# Designing an antibody Fv against a Mycobacteriaceae DUF732 domain-containing protein

Target sequence: MSTVTVTSSSPSATDAATAAPTSTTRPGDITDQDRVFLAQLQSSSQWSFFSTVERGSLFDSAHMACNRFDTVGKVGTLQWMLDAGFNIDQATPFLVAAAMAYCPNNLSGVQ

Starting Fv, with each chain numbered sequentially: VH: EVQLVESGGDLVKPGGSLKLSCAASGFTFSNYLMSWVRQTPDKRLEWVATIGRLGTSTYYPDTVKGRFTISRDNAKNTLYLQMSSLKSEDTAMYYCTRDERLEPIFFTEILYWGQGTSVTVSS VL: NIMMTQSPSSLAVSAGEKVTMNCKSSQSLLYGSYGSYPLAWYQQKPGQSPKLLIYWASNRASGVPDRFTGSGSGTDFTLTISSVQTEDLAVYYCHQRDEDFRSTFGGGTKLEIK

Predicted complex (target, then binder):
Amino acid sequence: MSTVTVTSSSPSATDAATAAPTSTTRPGDITDQDRVFLAQLQSSSQWSFFSTVERGSLFDSAHMACNRFDTVGKVGTLQWMLDAGFNIDQATPFLVAAAMAYCPNNLSGVQ
Amino acid sequence: EVQLVESGGDLVKPGGSLKLSCAASGFTFSNYLMSWVRQTPDKRLEWVATIGRLGTSTYYPDTVKGRFTISRDNAKNTLYLQMSSLKSEDTAMYYCTRDERLEPIFFTEILYWGQGTSVTVSS
Amino acid sequence: NIMMTQSPSSLAVSAGEKVTMNCKSSQSLLYGSYGSYPLAWYQQKPGQSPKLLIYWASNRASGVPDRFTGSGSGTDFTLTISSVQTEDLAVYYCHQRDEDFRSTFGGGTKLEIK
Repeated sequence: MSTVTVTSSSPSATDAATAAPTSTTRPGDITDQDRVFLAQLQSSSQWSFFSTVERGSLFDSAHMACNRFDTVGKVGTLQWMLDAGFNIDQATPFLVAAAMAYCPNNLSGVQ
Repeated sequence: EVQLVESGGDLVKPGGSLKLSCAASGFTFSNYLMSWVRQTPDKRLEWVATIGRLGTSTYYPDTVKGRFTISRDNAKNTLYLQMSSLKSEDTAMYYCTRDERLEPIFFTEILYWGQGTSVTVSS
Repeated sequence: NIMMTQSPSSLAVSAGEKVTMNCKSSQSLLYGSYGSYPLAWYQQKPGQSPKLLIYWASNRASGVPDRFTGSGSGTDFTLTISSVQTEDLAVYYCHQRDEDFRSTFGGGTKLEIK
């Protein structure tokens, strides 16, 4: 199956992760929060797994995870990912990256 | 080879109960989210139930919620659908399906379907 | 509940012709800011179980010939078969699924080959 893969590897995504995040949002471009998310996910041992996903899909999925944190909490969100077929080694770094970038109030207990 | 073999379909009266089974083979059953989808006589497809790989999360449409219970036994590689308070509208071919994460996102699609088991609810 | 409406309900064409069939949802299927649409197309040949053709509105599943193209956005989606083959005789279903694994199928479009 020749499906969507995340092939837009950019050295600037890693470089953006090492810089202090900014609060500015640019219409039509990836946001500073998106750069934080990518940098955190790229630094994990699971990047080879997630790098096959189109970047916009990764961003949208991270927002979905944050919305679920708000409605069913950390344990419920992790269970949802595990039930969907992720293992805990994949789910944990994804949820940490998502929380760090988009919903940092949820970082406690997600590491 | 992935195989999903449904059984337990029968003729039952309205208000009755029936338990369907699906024997899975050719893959690690406990790694997959599983579903039941039915096809009514007019050929419409309707999602019936979904269960997470650990068996602790279940999902239903309003049309069957409270009447149907999906379950799984990962040690026996078997998916179940307990149906109760059956109605004529439940008459259908019931397919066991394996949902796939085609990308590492939260949405899944159905890649493998069984051959189905027939349920008829009539007086 | 999201309703999925397909049109036409049936059509008949000659081999080699182009076919277009439509699927309309009662609500936008746009997921997120980056244009993700969890919309799929399934093919069911006579006497067979359904088979996945298209996922995420436009991605062909493994082994699906290039003549099948999915497109669309928002509430309006299209499956196109650029040059119909005799083996394409089937009913085609669109399908949406949300993040809680709830889903709806369209009513189907029956394709016949003259």

All structures and binding effects described here are inferred by computation, not observed in experiments.

## 1. Light-chain positions 31 and 55

The first variant combines light-chain p.Tyr31Phe and p.Tyr55Phe. Tyr31 packs against target Asp60 and Met64 and hydrogen-bonds to the Asp60 backbone, while Tyr55 has no steady contact.

The variant is predicted to perform about like its parent, which is retained. In a shifted pose, Phe31 loses the hydrogen bond but keeps the packing, and Phe55 still makes no steady contact. Both hydroxyls seem dispensable.

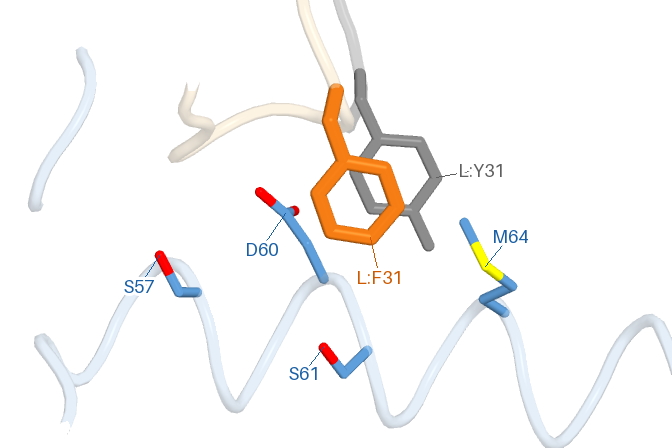
Light-chain p.Tyr31Phe beside target Asp60 and Met64, with the old side chain gray, the new one orange and target residues blue. Only one of the repeated predictions is pictured each time, with dashes for its possible hydrogen bonds; the discussion ignores those that don't recur across predictions.

## 2. Light-chain positions 34 and 36

Light-chain p.Tyr34His and p.Ser36Arg alter CDR-L1. Both original residues hydrogen-bond to target Asp60; Tyr34 also bonds to target Asp34 and packs against Gly56, Phe59 and Asp60.

The pair appears inconsequential for predicted binding, and the parent stays. With the pose shifted, His34 bonds to target Gly56 and Asp60 but loses Asp34 and Phe59, while Arg36 reaches Glu54 and Ser57. Gains may simply offset losses.

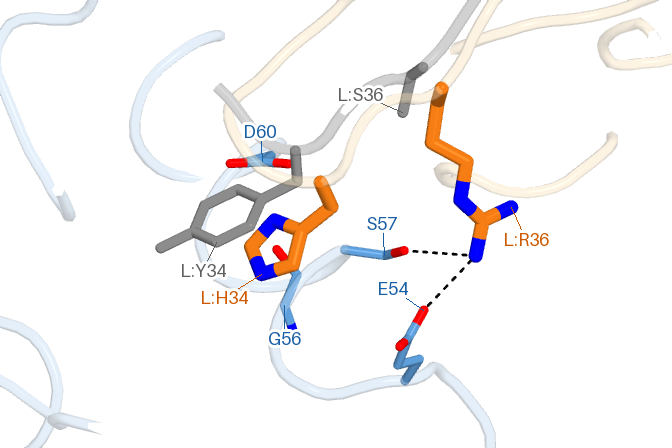
Light-chain p.Tyr34His and p.Ser36Arg near target Glu54, Gly56, Ser57 and Asp60, with the old binder laid onto the new pose.

## 3. Heavy-chain position 103 and light-chain position 35

Heavy-chain p.Glu103Lys accompanies light-chain p.Gly35Ser. Glu103, in CDR-H3, only grazes target Val53 and Ser57, and Gly35 brushes target Asp60.

This is probably a better binder by prediction, and it becomes the parent sequence. The pose shifts, and Ser35 bonds to target Asp60 through both backbone and hydroxyl, as suits a small donor beside a carboxylate. Lys103 has no steady contact, although its charge may complement this acidic surface. The contributions cannot be separated.

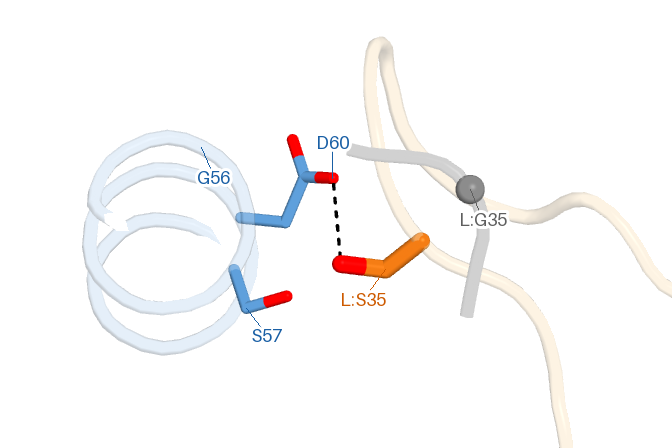
Light-chain p.Gly35Ser near target Gly56, Ser57 and Asp60, with the old binder laid onto the new pose.

## 4. Light-chain positions 32 and 100

The changes are light-chain p.Gly32Ala and p.Asp100Ile. Gly32 lies at the edge of target Asp60, while Asp100, in CDR-L3, forms a salt bridge with target Arg68.

The model flags the variant as probably far looser than the parent, and it is discarded. No reliable pose emerges. Isoleucine cannot make the salt bridge, but replacing glycine could also strain CDR-L1.

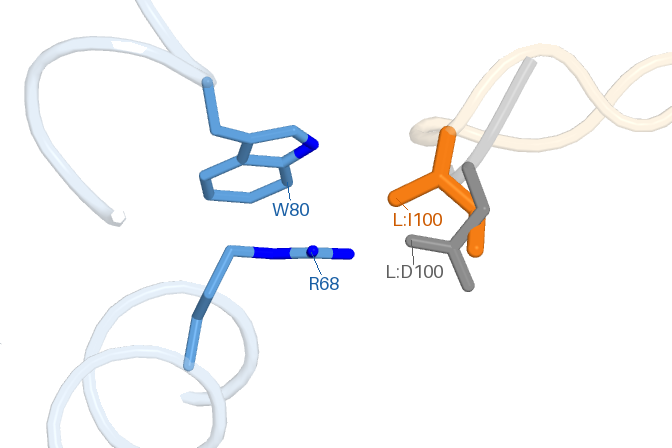
Light-chain p.Asp100Ile near target Arg68 and Trp80, with the variant laid onto the earlier design's pose.

## 5. Position 101 of each chain

Heavy-chain p.Arg101Ile is paired with light-chain p.Phe101Asp. Arg101 hydrogen-bonds to the backbone of target Ala84 and Gly85 and packs on Ala84 and Phe86. Phe101 rests against target Trp80, Asp83 and Ala84.

Relative to the parent sequence, the variant is predicted to bind far worse and is dropped. Its placement is uncertain. Isoleucine lacks arginine's hydrogen-bond donors, and aspartate would bring negative charge close to target Asp83; either could be responsible.

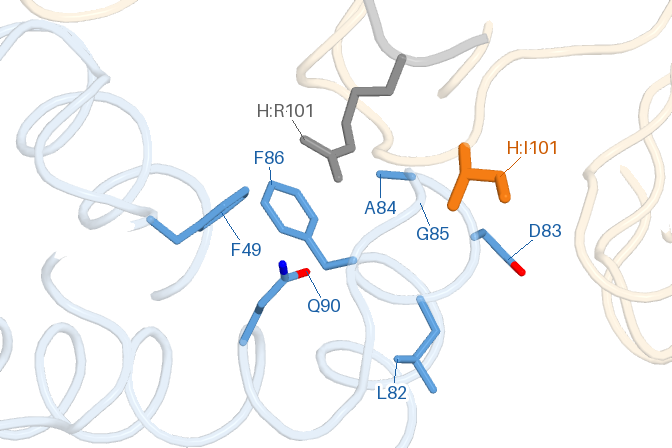
Heavy-chain p.Arg101Ile near target Ala84, Gly85 and Phe86, with the variant laid onto the earlier design's pose.

## 6. Heavy-chain position 107 and light-chain position 35

Heavy-chain p.Phe107Val replaces a ring that packs on target Met64, and light-chain p.Ser35Arg replaces the serine bonded to target Asp60.

Predicted engagement of the target wanes, so the parent is kept. Neither new residue holds a steady contact in the shifted pose, and light-chain Tyr34 loses its backbone bond to Asp60. Valine may be too short, and arginine too bulky despite its complementary charge.

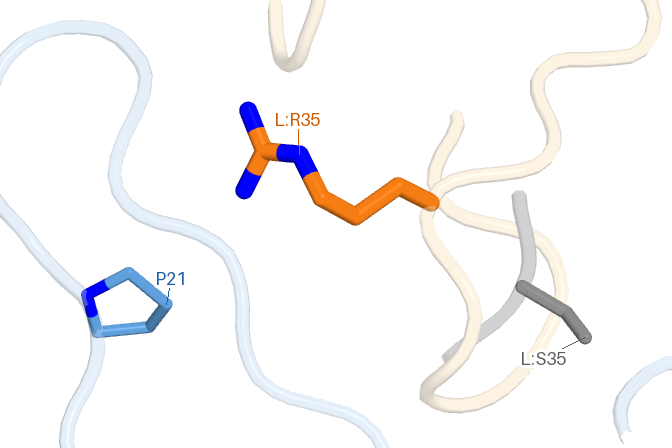
Light-chain p.Ser35Arg and target Pro21, with the old binder laid onto the new pose.

## 7. Heavy-chain positions 104 and 106 and light-chain position 34

Heavy-chain p.Pro104Lys and p.Phe106Pro join light-chain p.Tyr34Phe. Pro104 touches target Phe49 and Val53; Phe106 nestles among target Ser61, Trp80, Met81, Phe86 and Phe94; Tyr34 contacts target Pro27, Gly56 and Asp60.

The binder bearing these changes is predicted to underperform the parent and is set aside. The pose shifts, Lys104 forms a salt bridge with target Glu54, and Phe34 keeps the Gly56 and Asp60 contacts. Pro106 reaches only Met64 and Trp80, so poorer filling of the hydrophobic pocket is a likely cost.

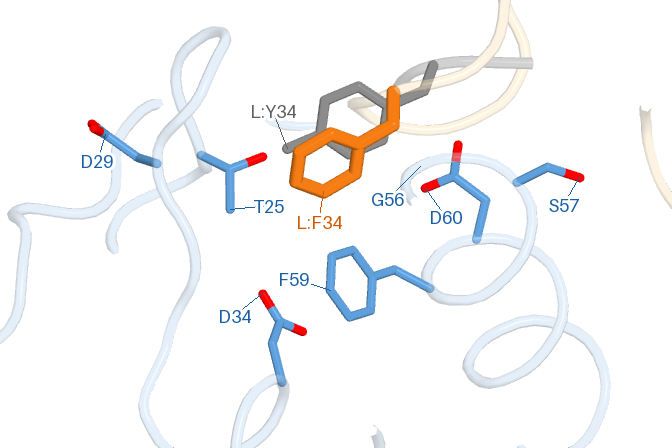
Light-chain p.Tyr34Phe near target Asp34, Gly56, Phe59 and Asp60.

## 8. Heavy-chain positions 101, 106 and 108

This variant carries heavy-chain p.Arg101Phe, p.Phe106Lys and p.Thr108Val. Arg101 bonds to the target backbone at Ala84 and Gly85, Phe106 occupies the pocket by target Trp80, and Thr108 packs on target Ala84.

The combination appears strongly detrimental to predicted binding and is not adopted. The complex cannot be modelled confidently. Losing the arginine's bonds and placing a charge among hydrophobic residues are both plausible causes.

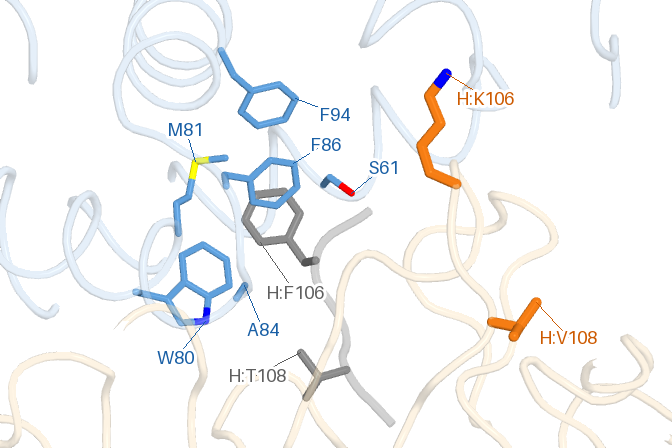
Heavy-chain p.Phe106Lys and p.Thr108Val near target Trp80, Met81, Ala84 and Phe86, with the variant laid onto the earlier design's pose.

## 9. Heavy-chain position 101 and light-chain position 31

Heavy-chain p.Arg101Phe now accompanies light-chain p.Tyr31Phe. In the parent, Arg101 contacts target Ala84, Gly85 and Phe86, and Tyr31 packs on target Met64.

The prediction is a much worse binder with no dependable pose, and the parent stands. Because p.Tyr31Phe is tolerated in variant 1, albeit in another background, suspicion falls on position 101. An aromatic ring can pack, but cannot donate hydrogen bonds to backbone carbonyls as arginine does.

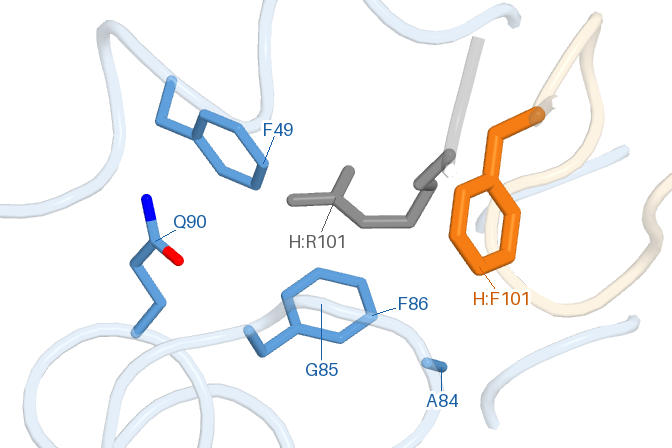
Heavy-chain p.Arg101Phe near target Ala84, Gly85 and Phe86.

## 10. Heavy-chain positions 104 and 105 and light-chain position 99

Heavy-chain p.Pro104Gln and p.Ile105Met come with light-chain p.Glu99Pro. Pro104 packs on target Phe49 and Val53, and Ile105 on Val53 alone. Glu99 lies against target Met64 and Trp80, bonding to the latter through its backbone.

The variant is modelled as probably tighter and becomes the parent sequence. In the shifted pose, Met105 reaches target Phe50, Val53, Leu58, Ser61, Phe86 and Phe94, and its backbone bonds to Ser57. Gln104 makes only glancing contact, while Pro99 preserves the Trp80 bond. Methionine's long, flexible side chain plausibly fills space that branched isoleucine cannot, though it is not tested alone.

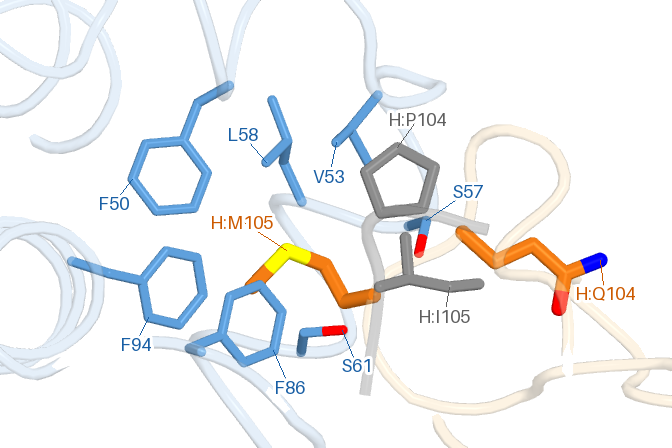
Heavy-chain p.Ile105Met and p.Pro104Gln near target Phe50, Val53, Ser57, Leu58, Phe86 and Phe94.

## 11. Heavy-chain positions 33 and 101 and light-chain position 101

Heavy-chain p.Leu33Phe and p.Arg101Pro are combined with light-chain p.Phe101Tyr. Leu33 packs on target Ala84, Arg101 contacts the Ala84 backbone and Phe86, and Phe101 covers target Trp80, Asp83 and Ala84.

Relative to the parent, this variant is expected to bind far worse and is rejected. The pose moves: Phe33 still touches target Ala84, but Tyr101 only skims it and Pro101 has no steady contact. Loss of the arginine's backbone bond again offers an explanation, possibly compounded by lost aromatic packing.

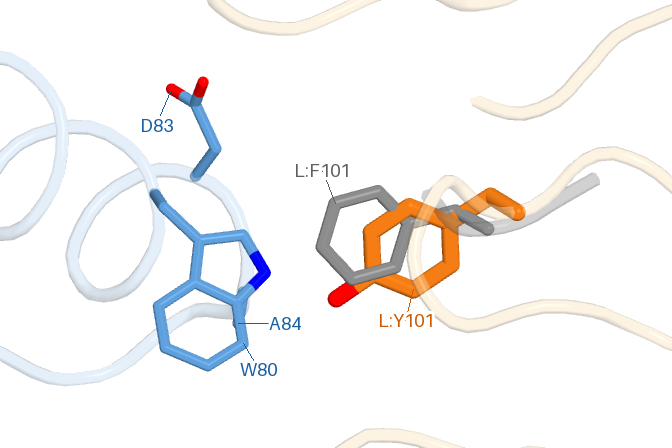
Light-chain p.Phe101Tyr near target Trp80, Asp83 and Ala84.

## 12. Heavy-chain position 52 and light-chain position 33

Heavy-chain p.Gly52Val changes a CDR-H2 residue that scarcely meets target Asp83. Light-chain p.Ser33Arg changes one whose backbone bonds to target Asp60.

Computed engagement of the target intensifies, and both changes enter the parent sequence. Val52 packs on target Asp83. Arg33 retains the backbone bond, adds a salt bridge with target Asp34 and bonds to the Asp29 backbone. Both plausibly help by extending to nearby surface.

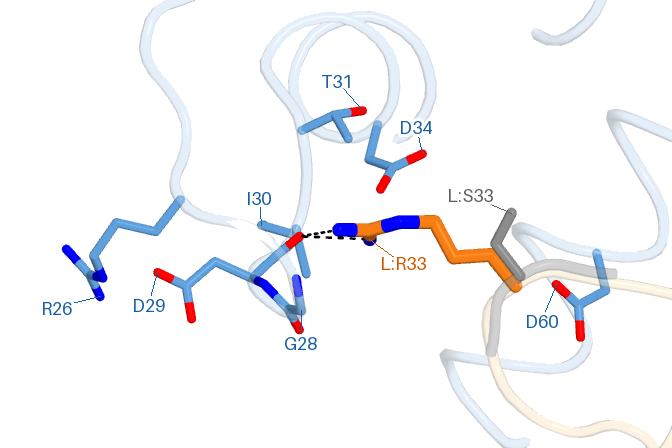
Light-chain p.Ser33Arg near target Asp29, Asp34 and Asp60.

## 13. Heavy-chain positions 33, 52 and 59

The changes are heavy-chain p.Leu33Asn, p.Val52Arg and p.Tyr59Ser. Leu33 lightly touches target Asp83 through Gly85, Val52 packs on Asp83, and Tyr59 hydrogen-bonds to it.

This binder is predicted to fall short of the parent, which is retained. Asn33 bonds to the target Asp83 backbone, and Arg52 packs on Asp83 without forming a salt bridge. Ser59 loses contact, probably because it lacks tyrosine's reach, and this may account for the decline.

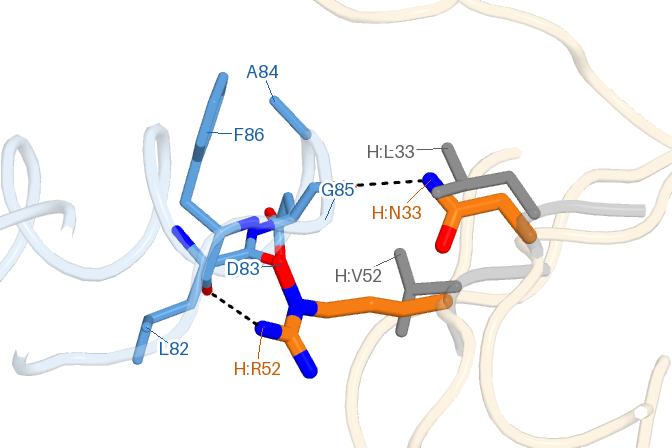
Heavy-chain p.Leu33Asn and p.Val52Arg near target Asp83, Ala84 and Gly85.

## 14. Heavy-chain position 54 and light-chain positions 36 and 37

Heavy-chain p.Leu54Tyr accompanies light-chain p.Ser36Asn and p.Tyr37Asp. None of the original residues steadily contacts the target in the parent.

The changes appear beneficial to predicted binding and are carried forward. The pose shifts, with Asn36 bonding to the backbone of target Ser23 and Thr24, and Asp37 forming a salt bridge with target Arg26. Heavy-chain Gln104 also bonds to Thr24. Tyr54 makes no steady contact, so the gain probably comes from polar pairing with this target loop.

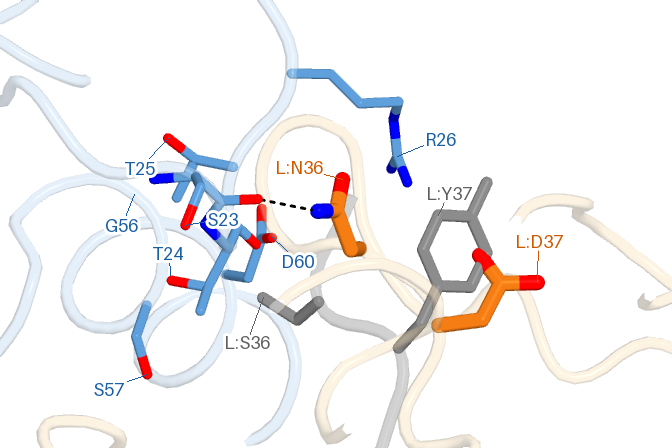
Light-chain p.Ser36Asn and p.Tyr37Asp near target Ser23, Thr24, Thr25 and Arg26.

## The resulting design

Variant 14 is the best overall, with a confidently modelled interface and far better predicted binding than the starting Fv. It accumulates the changes of variants 3, 10, 12 and 14.

Final sequence: VH: EVQLVESGGDLVKPGGSLKLSCAASGFTFSNYLMSWVRQTPDKRLEWVATIVRYGTSTYYPDTVKGRFTISRDNAKNTLYLQMSSLKSEDTAMYYCTRDERLKQMFFTEILYWGQGTSVTVSS VL: NIMMTQSPSSLAVSAGEKVTMNCKSSQSLLYGRYSNDPLAWYQQKPGQSPKLLIYWASNRASGVPDRFTGSGSGTDFTLTISSVQTEDLAVYYCHQRDPDFRSTFGGGTKLEIK

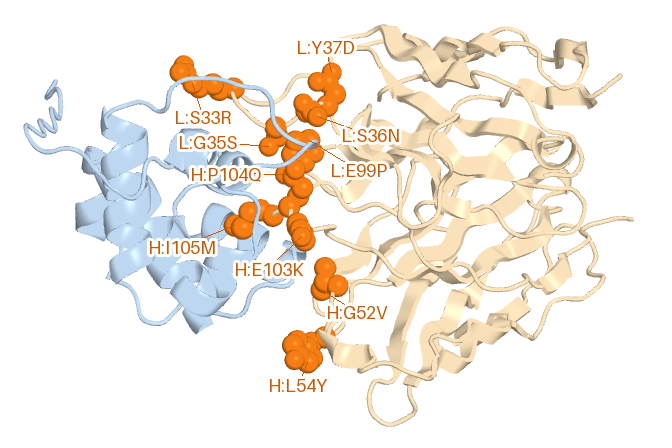
The final complex, with the target pale blue, the binder pale orange and side chains that differ from the start shown as orange spheres.

## What the target wants from a binder

The predictions favor large hydrophobic side chains at heavy-chain 105 and 106, where methionine and phenylalanine fill the pocket lined by target Phe50, Trp80, Met81, Phe86 and Phe94. Heavy-chain Phe107 and light-chain Phe101 extend this packing to target Met64 and Ala84.

Around the pocket, they favor well-placed polar groups. Heavy-chain Arg101 bonds to the target Ala84 backbone, and every variant replacing it fares far worse. Heavy-chain Tyr59 and Val52 meet target Asp83, while light-chain Asp100 pairs with target Arg68. In CDR-L1, arginine suits position 33 near the target's acidic residues, serine suits 35 beside target Asp60, and asparagine and aspartate suit 36 and 37 along the target's Ser23 to Arg26 loop.

The predictions discourage proline or charge at heavy-chain 106, shorter side chains at heavy-chain 59 and 107, bulk at light-chain 35, and loss of the charge at light-chain 100. Since every variant combines changes, these single-position preferences remain inferences.